# Designing a minibinder for a ferritin-like protein from Paraburkholderia

The target is a ferritin-like domain-containing protein from Paraburkholderia, possibly a single domain of it.

Target sequence: MADVIAVLNDLVETSTDGDRGFRKAAEDAQSEELKALFIERADLCARGARELQDAIQGMGGKPGTGGSLAGSLHRGWVDVRLSITGRTDRGILAECEKAEDVAKARYEAALAADLPDDVRPIVERHYDVLIRMHERIRALRDAASR

Starting binder: NVLAEILMELFEDLDKALDDFEEDEYAIKMNKEDYEEKRRKAIEKLIEKAAEAFRKYIEKVEEALN

Predicted structure:
């Protein structure tokens, strides 16, 4: 039980980092289409974090409420780097794809764990959404490379 | 262009340092014992790697300009 709660809280942190990261990407993006996409993903991350927190609470665990320190540092470093190299939509998409690669790995690790039957479908649904968005971001980045 | 290559090397070094810290943080959260000490050590390691990256950058810029 405690190992499952730790796994779910890792996903809460991952989803919170996603919410913050995609919300910042929406602010930085120049294309209105990309702004809308990044807001959509940020909102999905925020709702996903709440759903995971509710599941943790229902298991008698203590849900986490924030993102990770590493996530905050990565966002700060990305902001500095983009200030130097320019805030192009292609560059923003590349950073989002890298962040989604990390999130994908975290969800895959969680799904490799022995999750309870009432929790596993929640995590699987979040993973499916993440995979679809990751594919969209990759396709958009490829198209932006001209 | 040598200066652009040196700058990109700095970015790569800093990216690696942050990636290492993210891995350390993940491992630390899965082990509750000595969490604060392990986290402090991970932060110190990140700072050390960043300082080394900047020192290498400065040395290479100085070499390129001479």
């Amino acid at each position: 039980m405690a190992d499952v709660i730790a796994v779910l809280n890792d996903l809460v942190e991952t989803s919170t980092d996603g919410d913050r990261g995609f919300r910042k990407a929406a602010e930085d993006a120049q294309s209105e289409e990309l702004k809308a996409l990044f807001i959509e993903r940020a909102d999905l991350c925020a709702r996903g974090a709440r759903e995971l927190q509710d599941a943790i609470q229902g298991m008698g665990g203590k849900p986490g409420t924030g993102g990770s320190l590493a996530g905050s540092l990565h966002r700060g470093w990305v902001d500095v780097r983009l200030s130097i190299t320019g805030r192009t939509d292609r560059g923003i998409l590349a950073e989002c794809e890298k962040a989604e690669d990390v999130a994908k790995a975290r969800y895959e690790a969680a799904l490799a764990a022995d999750l309870p039957d009432d929790v596993r479908p929640i995590v699987e649904r979040h993973y499916d959404v993440l995979i679809r968005m990751h594919e969209r971001i990759r396709a958009l980045r490829d198209a932006a490379s001209r | 262009n040598v200066l652009a290559e040196i700058l990109m090397e700095l970015f790569e070094d800093l990216d690696k340092a942050l990636d290492d810290f993210e891995e350390d943080e993940y491992a630390i959260k899965m082990n509750k014992e000595d969490y604060e000490e392990k986290r402090r050590k991970a932060i110190e390691k990140l700072i050390e790697k960043a300082a080394e990256a900047f020192r290498k950058y400065i040395e290479k810029v100085e070499e390129a300009l001479n």

Every structure and binding outcome here is a computed prediction, and none has been measured in the laboratory.

## D15E + Y26H

This mutant is a poorer predicted binder than the starting design. Both replacements lie in the binder's first helix, lengthening an acid and shrinking an aromatic ring. Neither design can be placed reliably on the target, so contacts offer no explanation.

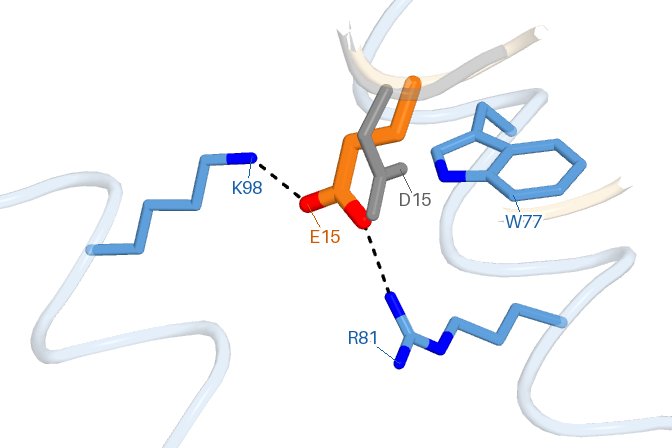
D15E near target W77, R81 and K98, with the old side chain in gray, the new one in orange and target residues in blue. These views use one predicted model apiece and draw its polar contacts as dashes; the text goes by what most predictions agree on, which may be fewer bonds.

## R39F

Predicted affinity rises sharply, making this the best design so far. The binder now takes up a defined position, with F39 in its second helix resting against target L69. A nonpolar side chain probably suits the surroundings of that leucine better than a charged arginine does.

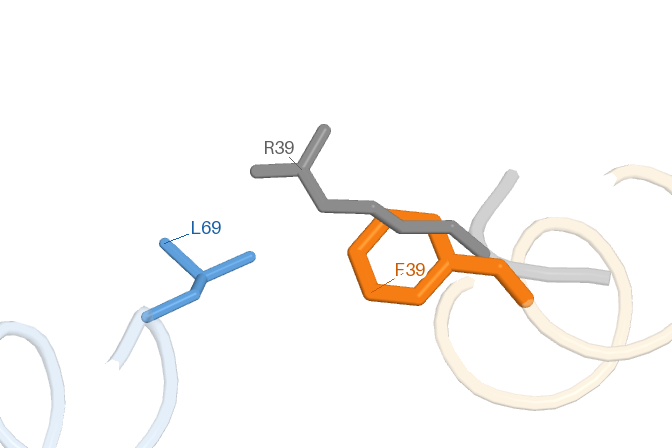
R39F beside target L69.

## L18M + E25A

The predicted effect is strongly negative, and the binding mode becomes uncertain. In the best design so far, binder L18 lies against target W77, while binder E25 leans on target L69 and hydrogen-bonds to the backbone of L69 and A70. Alanine cannot make those side-chain bonds, though the more flexible methionine may share the blame.

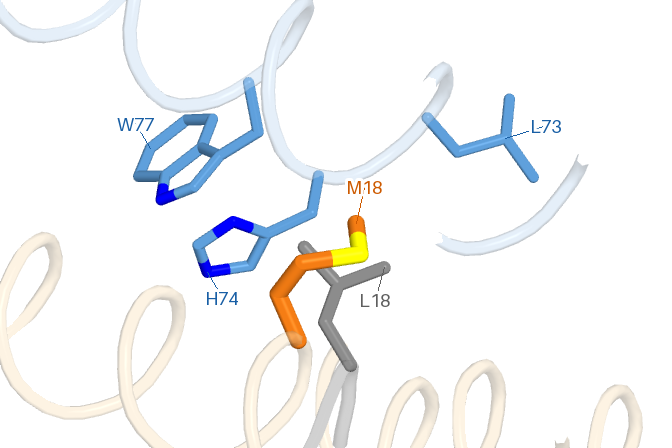
L18M with target L73, H74 and W77.

## Y26N + I43L

This pair is predicted to bind much more weakly, with no dependable placement. Binder Y26 normally lies against target D10 and R106, a surface that the smaller asparagine may fail to cover. I43, in the second helix, only grazes target L69, which makes the tyrosine the likelier source of the loss.

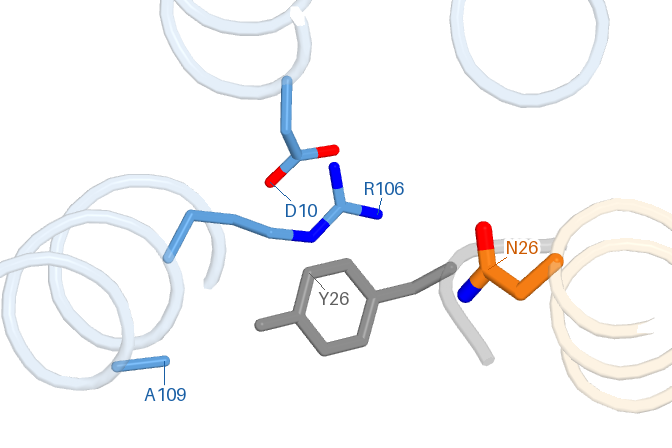
Y26N with target D10, R106 and A109.

## F11N + E25Y

Predicted affinity falls steeply, and the binder no longer settles in one place. Its F11 ring, which contacts target W77, R81 and I84, gives way to a small polar group. Tyrosine also removes the carboxylate with which E25 holds the target backbone. Either loss could be enough.

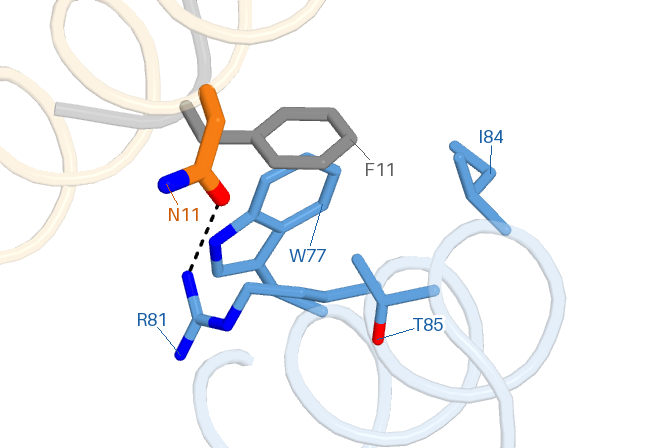
F11N with target W77, R81, I84 and T85.

## E25K

This lone replacement is expected to give a far weaker binder, again without a reliable position. Lysine cannot accept hydrogen bonds from the backbone NH groups of target L69 and A70 as glutamate can. Together with the alanine and tyrosine mutants, this suggests that the site needs an acceptor.

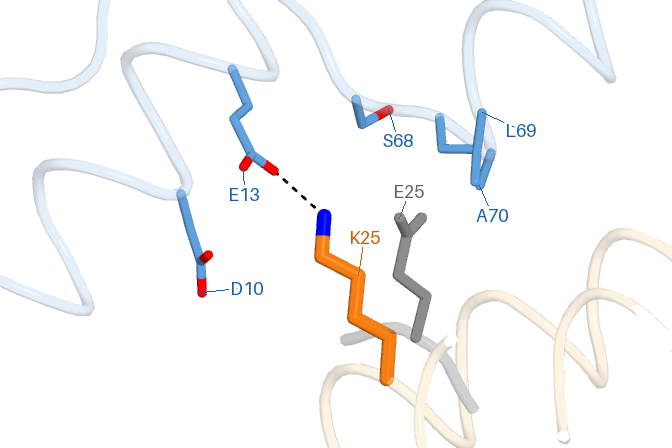
E25K with target D10, E13, S68, L69 and A70.

## L10F + F39M

The mutant is predicted to bind more tightly and becomes the best design so far. Binder F10 brushes target W77, whereas the leucine made no lasting contact, and M39 gives up the phenylalanine's contact with target L69. These small shifts do not explain the gain, but they show that position 39 need not be aromatic.

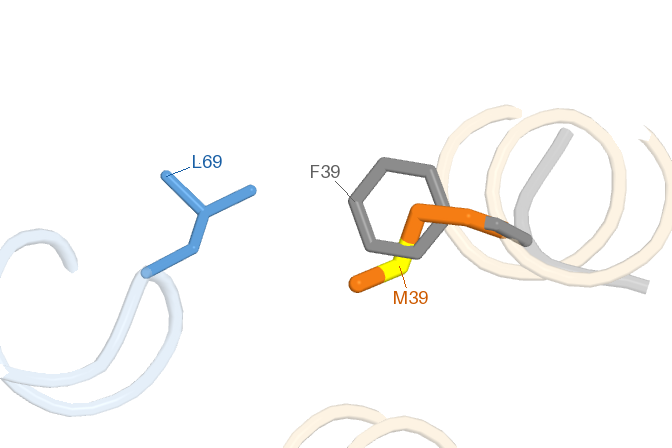
F39M near target L69.

## E22L

Predicted affinity falls. Binder E22, in the first helix, touches target A70 and V102 and forms a salt bridge with R106. Leucine keeps the nonpolar contacts but offers R106 nothing in return. The cost may come from placing a bulky, greasy group beside that charge without a substitute polar bond.

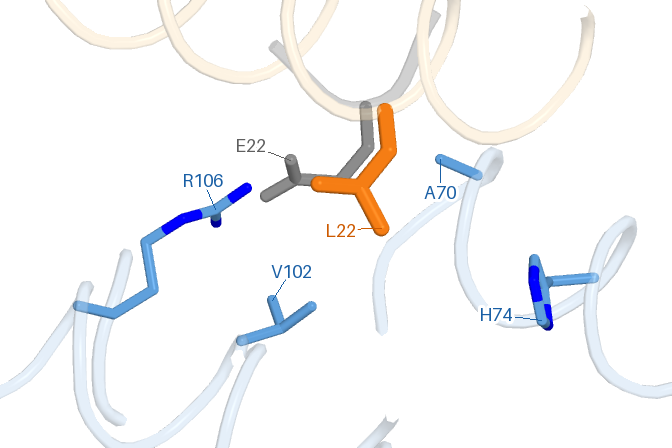
E22L with target A70, H74, V102 and R106.

## E22A + D34I

This is a much poorer predicted binder. A22 trades the glutamate's contacts for a backbone hydrogen bond to target R106, and binder L18 leaves target H74. New salt bridges, from binder D15 to target K98 and binder K32 to target D3, do not offset the loss. Loop position 34 has no persistent target contact with either residue, so any harm from isoleucine is probably indirect.

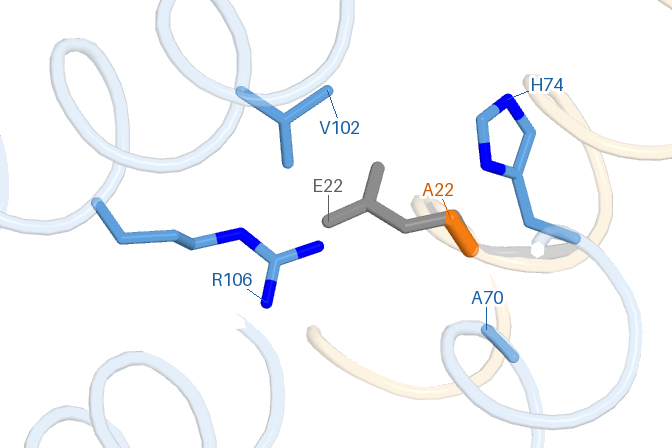
E22A with target A70, H74, V102 and R106.

## D19L + F21Y

The predicted effect is large and negative. Binder L19 cannot keep the aspartate's salt bridge to target K98. Y21 still meets target A70 and L73 but loses L69, perhaps because its hydroxyl fits poorly on this nonpolar patch. Nearby, binder L18 leaves target H74, E22 loses its bridge to target R106, and E25 shifts its side-chain packing from target L69 to A70.

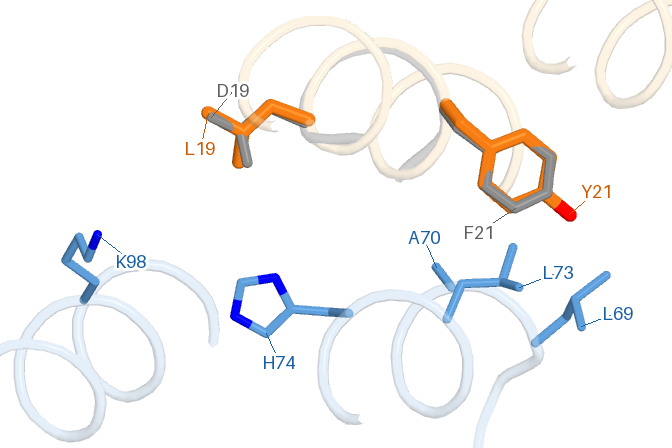
F21Y and D19L with target L69, A70, L73, H74 and K98.

## F10N + L18I

Binding is predicted to be much weaker. Binder N10 loses the ring's light touch on target W77, and I18 keeps H74 and W77 but no longer reaches L73. The loss comes despite new contacts from binder L7, M8 and E22 to target I84, T85 and H74, respectively, so extra contacts need not mean a better design.

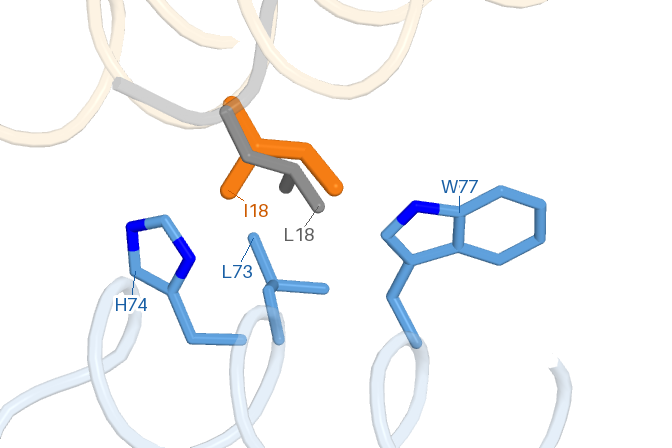
L18I with target L73, H74 and W77.

## F21W + E22A

Predicted affinity drops a long way, and the binder's position becomes doubtful. Tryptophan may be too large for the space that binder F21 fills against target L69, A70 and L73. Alanine removes the salt bridge to target R106 at the same time, so the ring's share is uncertain.

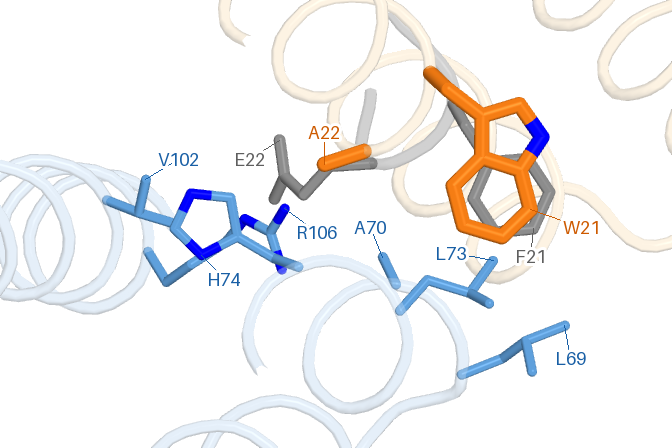
F21W and E22A with target L69, A70, L73, H74, V102 and R106.

## L7I + L18I

This mutant is expected to be a weaker binder. I7 gives up the leucine's slight contact with target I84, and I18 again misses target L73. Isoleucine branches closer to the backbone than leucine, which may suit this helix and its fit less well, although neither replacement is tested alone.

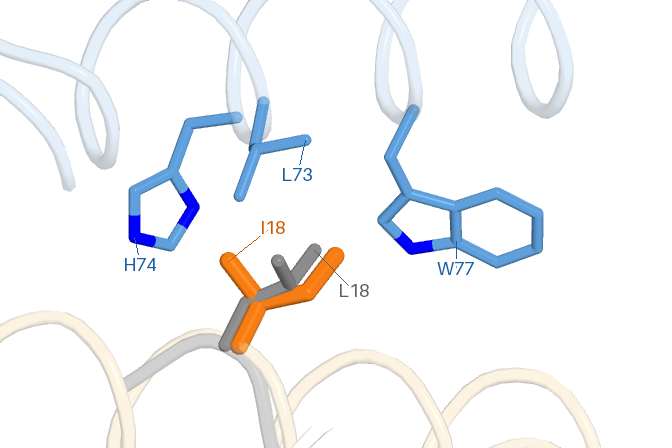
L18I beside target L73, H74 and W77.

## D15N + D19E

The result is a far poorer predicted binder. Binder N15 keeps the hydrogen bond to target W77, but the aspartate's salt bridge with R81 becomes a neutral hydrogen bond. The longer E19 fails to hold target K98, and binder L18 leaves H74. Losing the charge pairing with both basic target residues is a plausible cause.

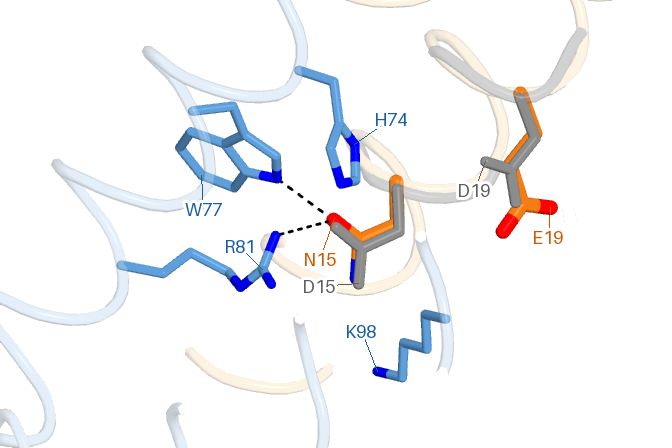
D15N and D19E with target H74, W77, R81 and K98.

## F21I + E25W

The predicted effect is heavily negative, leaving no trustworthy binding mode. Both binder positions normally grip target L69 and A70. Isoleucine lacks the broad face of F21, and tryptophan puts a bulky ring where E25 accepts backbone hydrogen bonds. The latter fits the earlier losses at position 25.

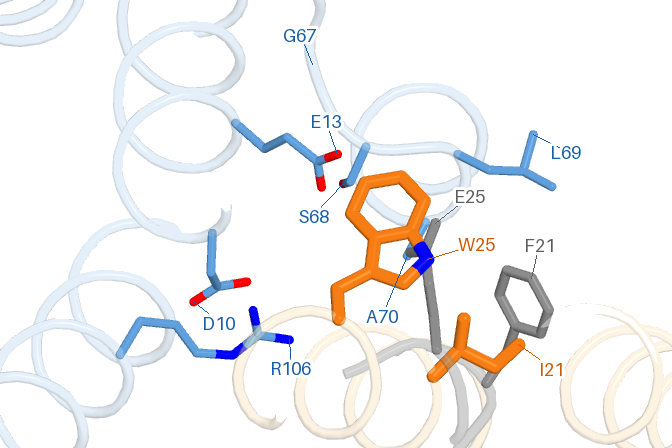
E25W and F21I laid onto the earlier design's pose, with target residues including S68, L69 and A70.

## E22A + Y35F

Predicted affinity rises, and this mutant becomes the best design so far. Binder A22 again exchanges the glutamate's contacts for a backbone hydrogen bond to target R106. D15 takes over from D19 as the partner of target K98, and L18 leaves target H74. Position 35, in the second helix, has no regular target contact before or after.

E22A fares much worse alongside D34I in the same parent, with similar contacts. The difference therefore seems to lie in the accompanying replacement, perhaps through the binder's own fold.

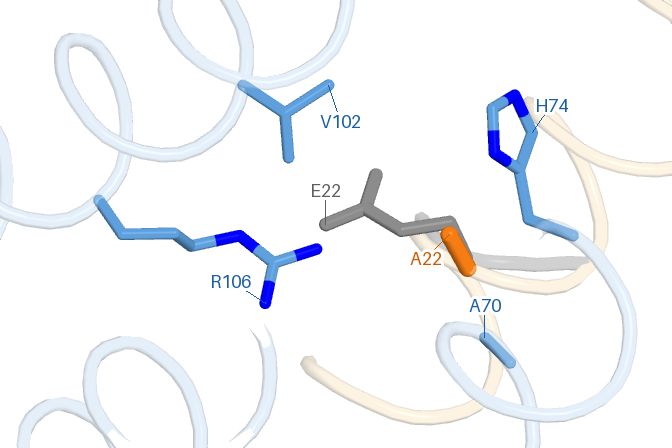
E22A beside target A70, H74, V102 and R106.

## L14F + F21L

Predicted affinity is essentially unchanged, and the pair is not kept. Binder F14 lies against target W77 as the leucine does, while L21 retains A70 but loses L69 and L73. New contacts from binder L18, K32 and M39 to target H74, D3 and L69, respectively, may compensate.

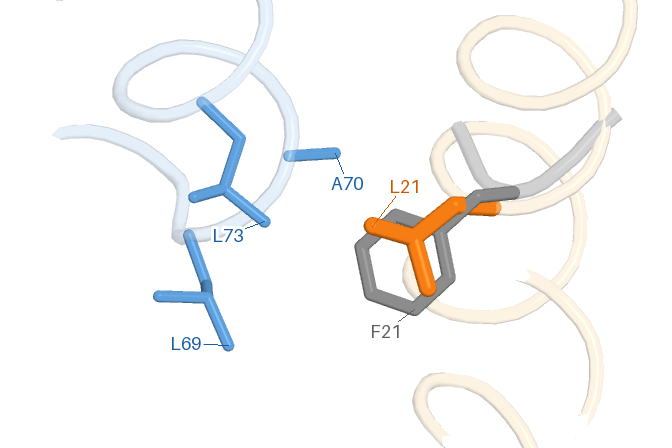
F21L with target L69, A70 and L73.

## L18Y + F21V

The mutant is expected to bind far more weakly and cannot be positioned with confidence. Tyrosine may crowd the spot where binder L18 meets target W77, while valine is probably too short to span target L69, A70 and L73 as F21 does.

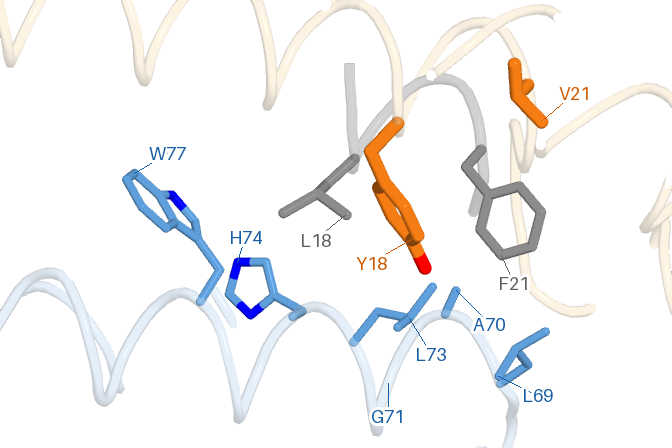
L18Y and F21V laid onto the earlier design's pose, with target L69, A70, G71, L73, H74 and W77.

## L14M + K32P

The predicted effect is positive, and both replacements are kept. Binder M14 preserves the leucine's contact with target W77, and F10 now sits firmly against that ring too. Loop position 32 has no sustained target contact as either residue. Proline may stiffen the loop, or methionine may let F10 settle, but their effects cannot be separated.

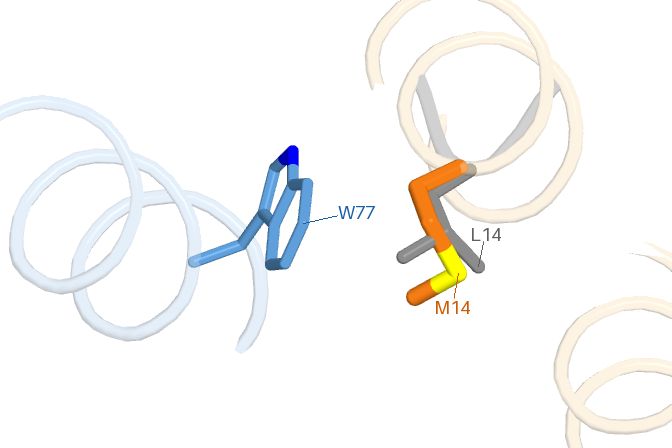
L14M beside target W77.

## The final design and what the target favors

The best design overall carries L10F, L14M, E22A, K32P, Y35F and R39M. It is predicted to bind far more tightly than the starting design, through a confidently modelled interface.

Final binder: NVLAEILMEFFEDMDKALDDFAEDEYAIKMNPEDFEEKMRKAIEKLIEKAAEAFRKYIEKVEEALN

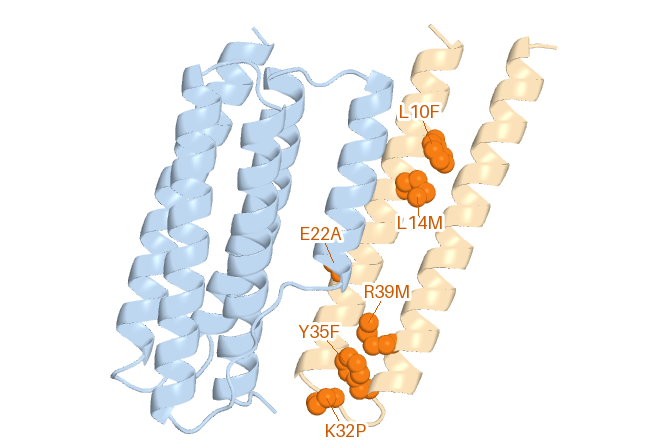
The final complex, with the target in pale blue, the binder in pale orange and the side chains that differ from the start as orange spheres.

The predictions favor one binder helix covering two nonpolar patches. Binder F10, F11, M14 and L18 gather around target W77, with F11 extending to R81, I84 and T85. Position 14 accommodates several large nonpolar residues, whereas every mutant that replaces L18 does worse, always alongside another change. Binder F21 covers target L69, A70 and L73. Leucine is tolerated there alongside L14F, but mutants with tyrosine, tryptophan, isoleucine or valine fare badly.

Acidic side chains supply the main polar anchors. Binder E25 bonds to the backbone of target L69 and A70, and every mutant replacing it loses its defined placement. Binder D15 engages target W77, R81 and K98, apparently making the salt bridge from D19 dispensable. Position 22 can be glutamate or, in a suitable context, alanine, while leucine is disfavored.

At the end of the helix, binder Y26 lies against target D10 and R106, and mutants that shrink it do worse. Binder K29 pairs with target E13, and M30 covers target A6, V7 and D10, although neither is tested by replacement.

Beyond this helix, the predictions favor a nonpolar residue over arginine at binder position 39. They argue against polar replacements around target W77, against losing the acids at binder positions 15 and 25, and against assuming that residues without target contacts are free to change.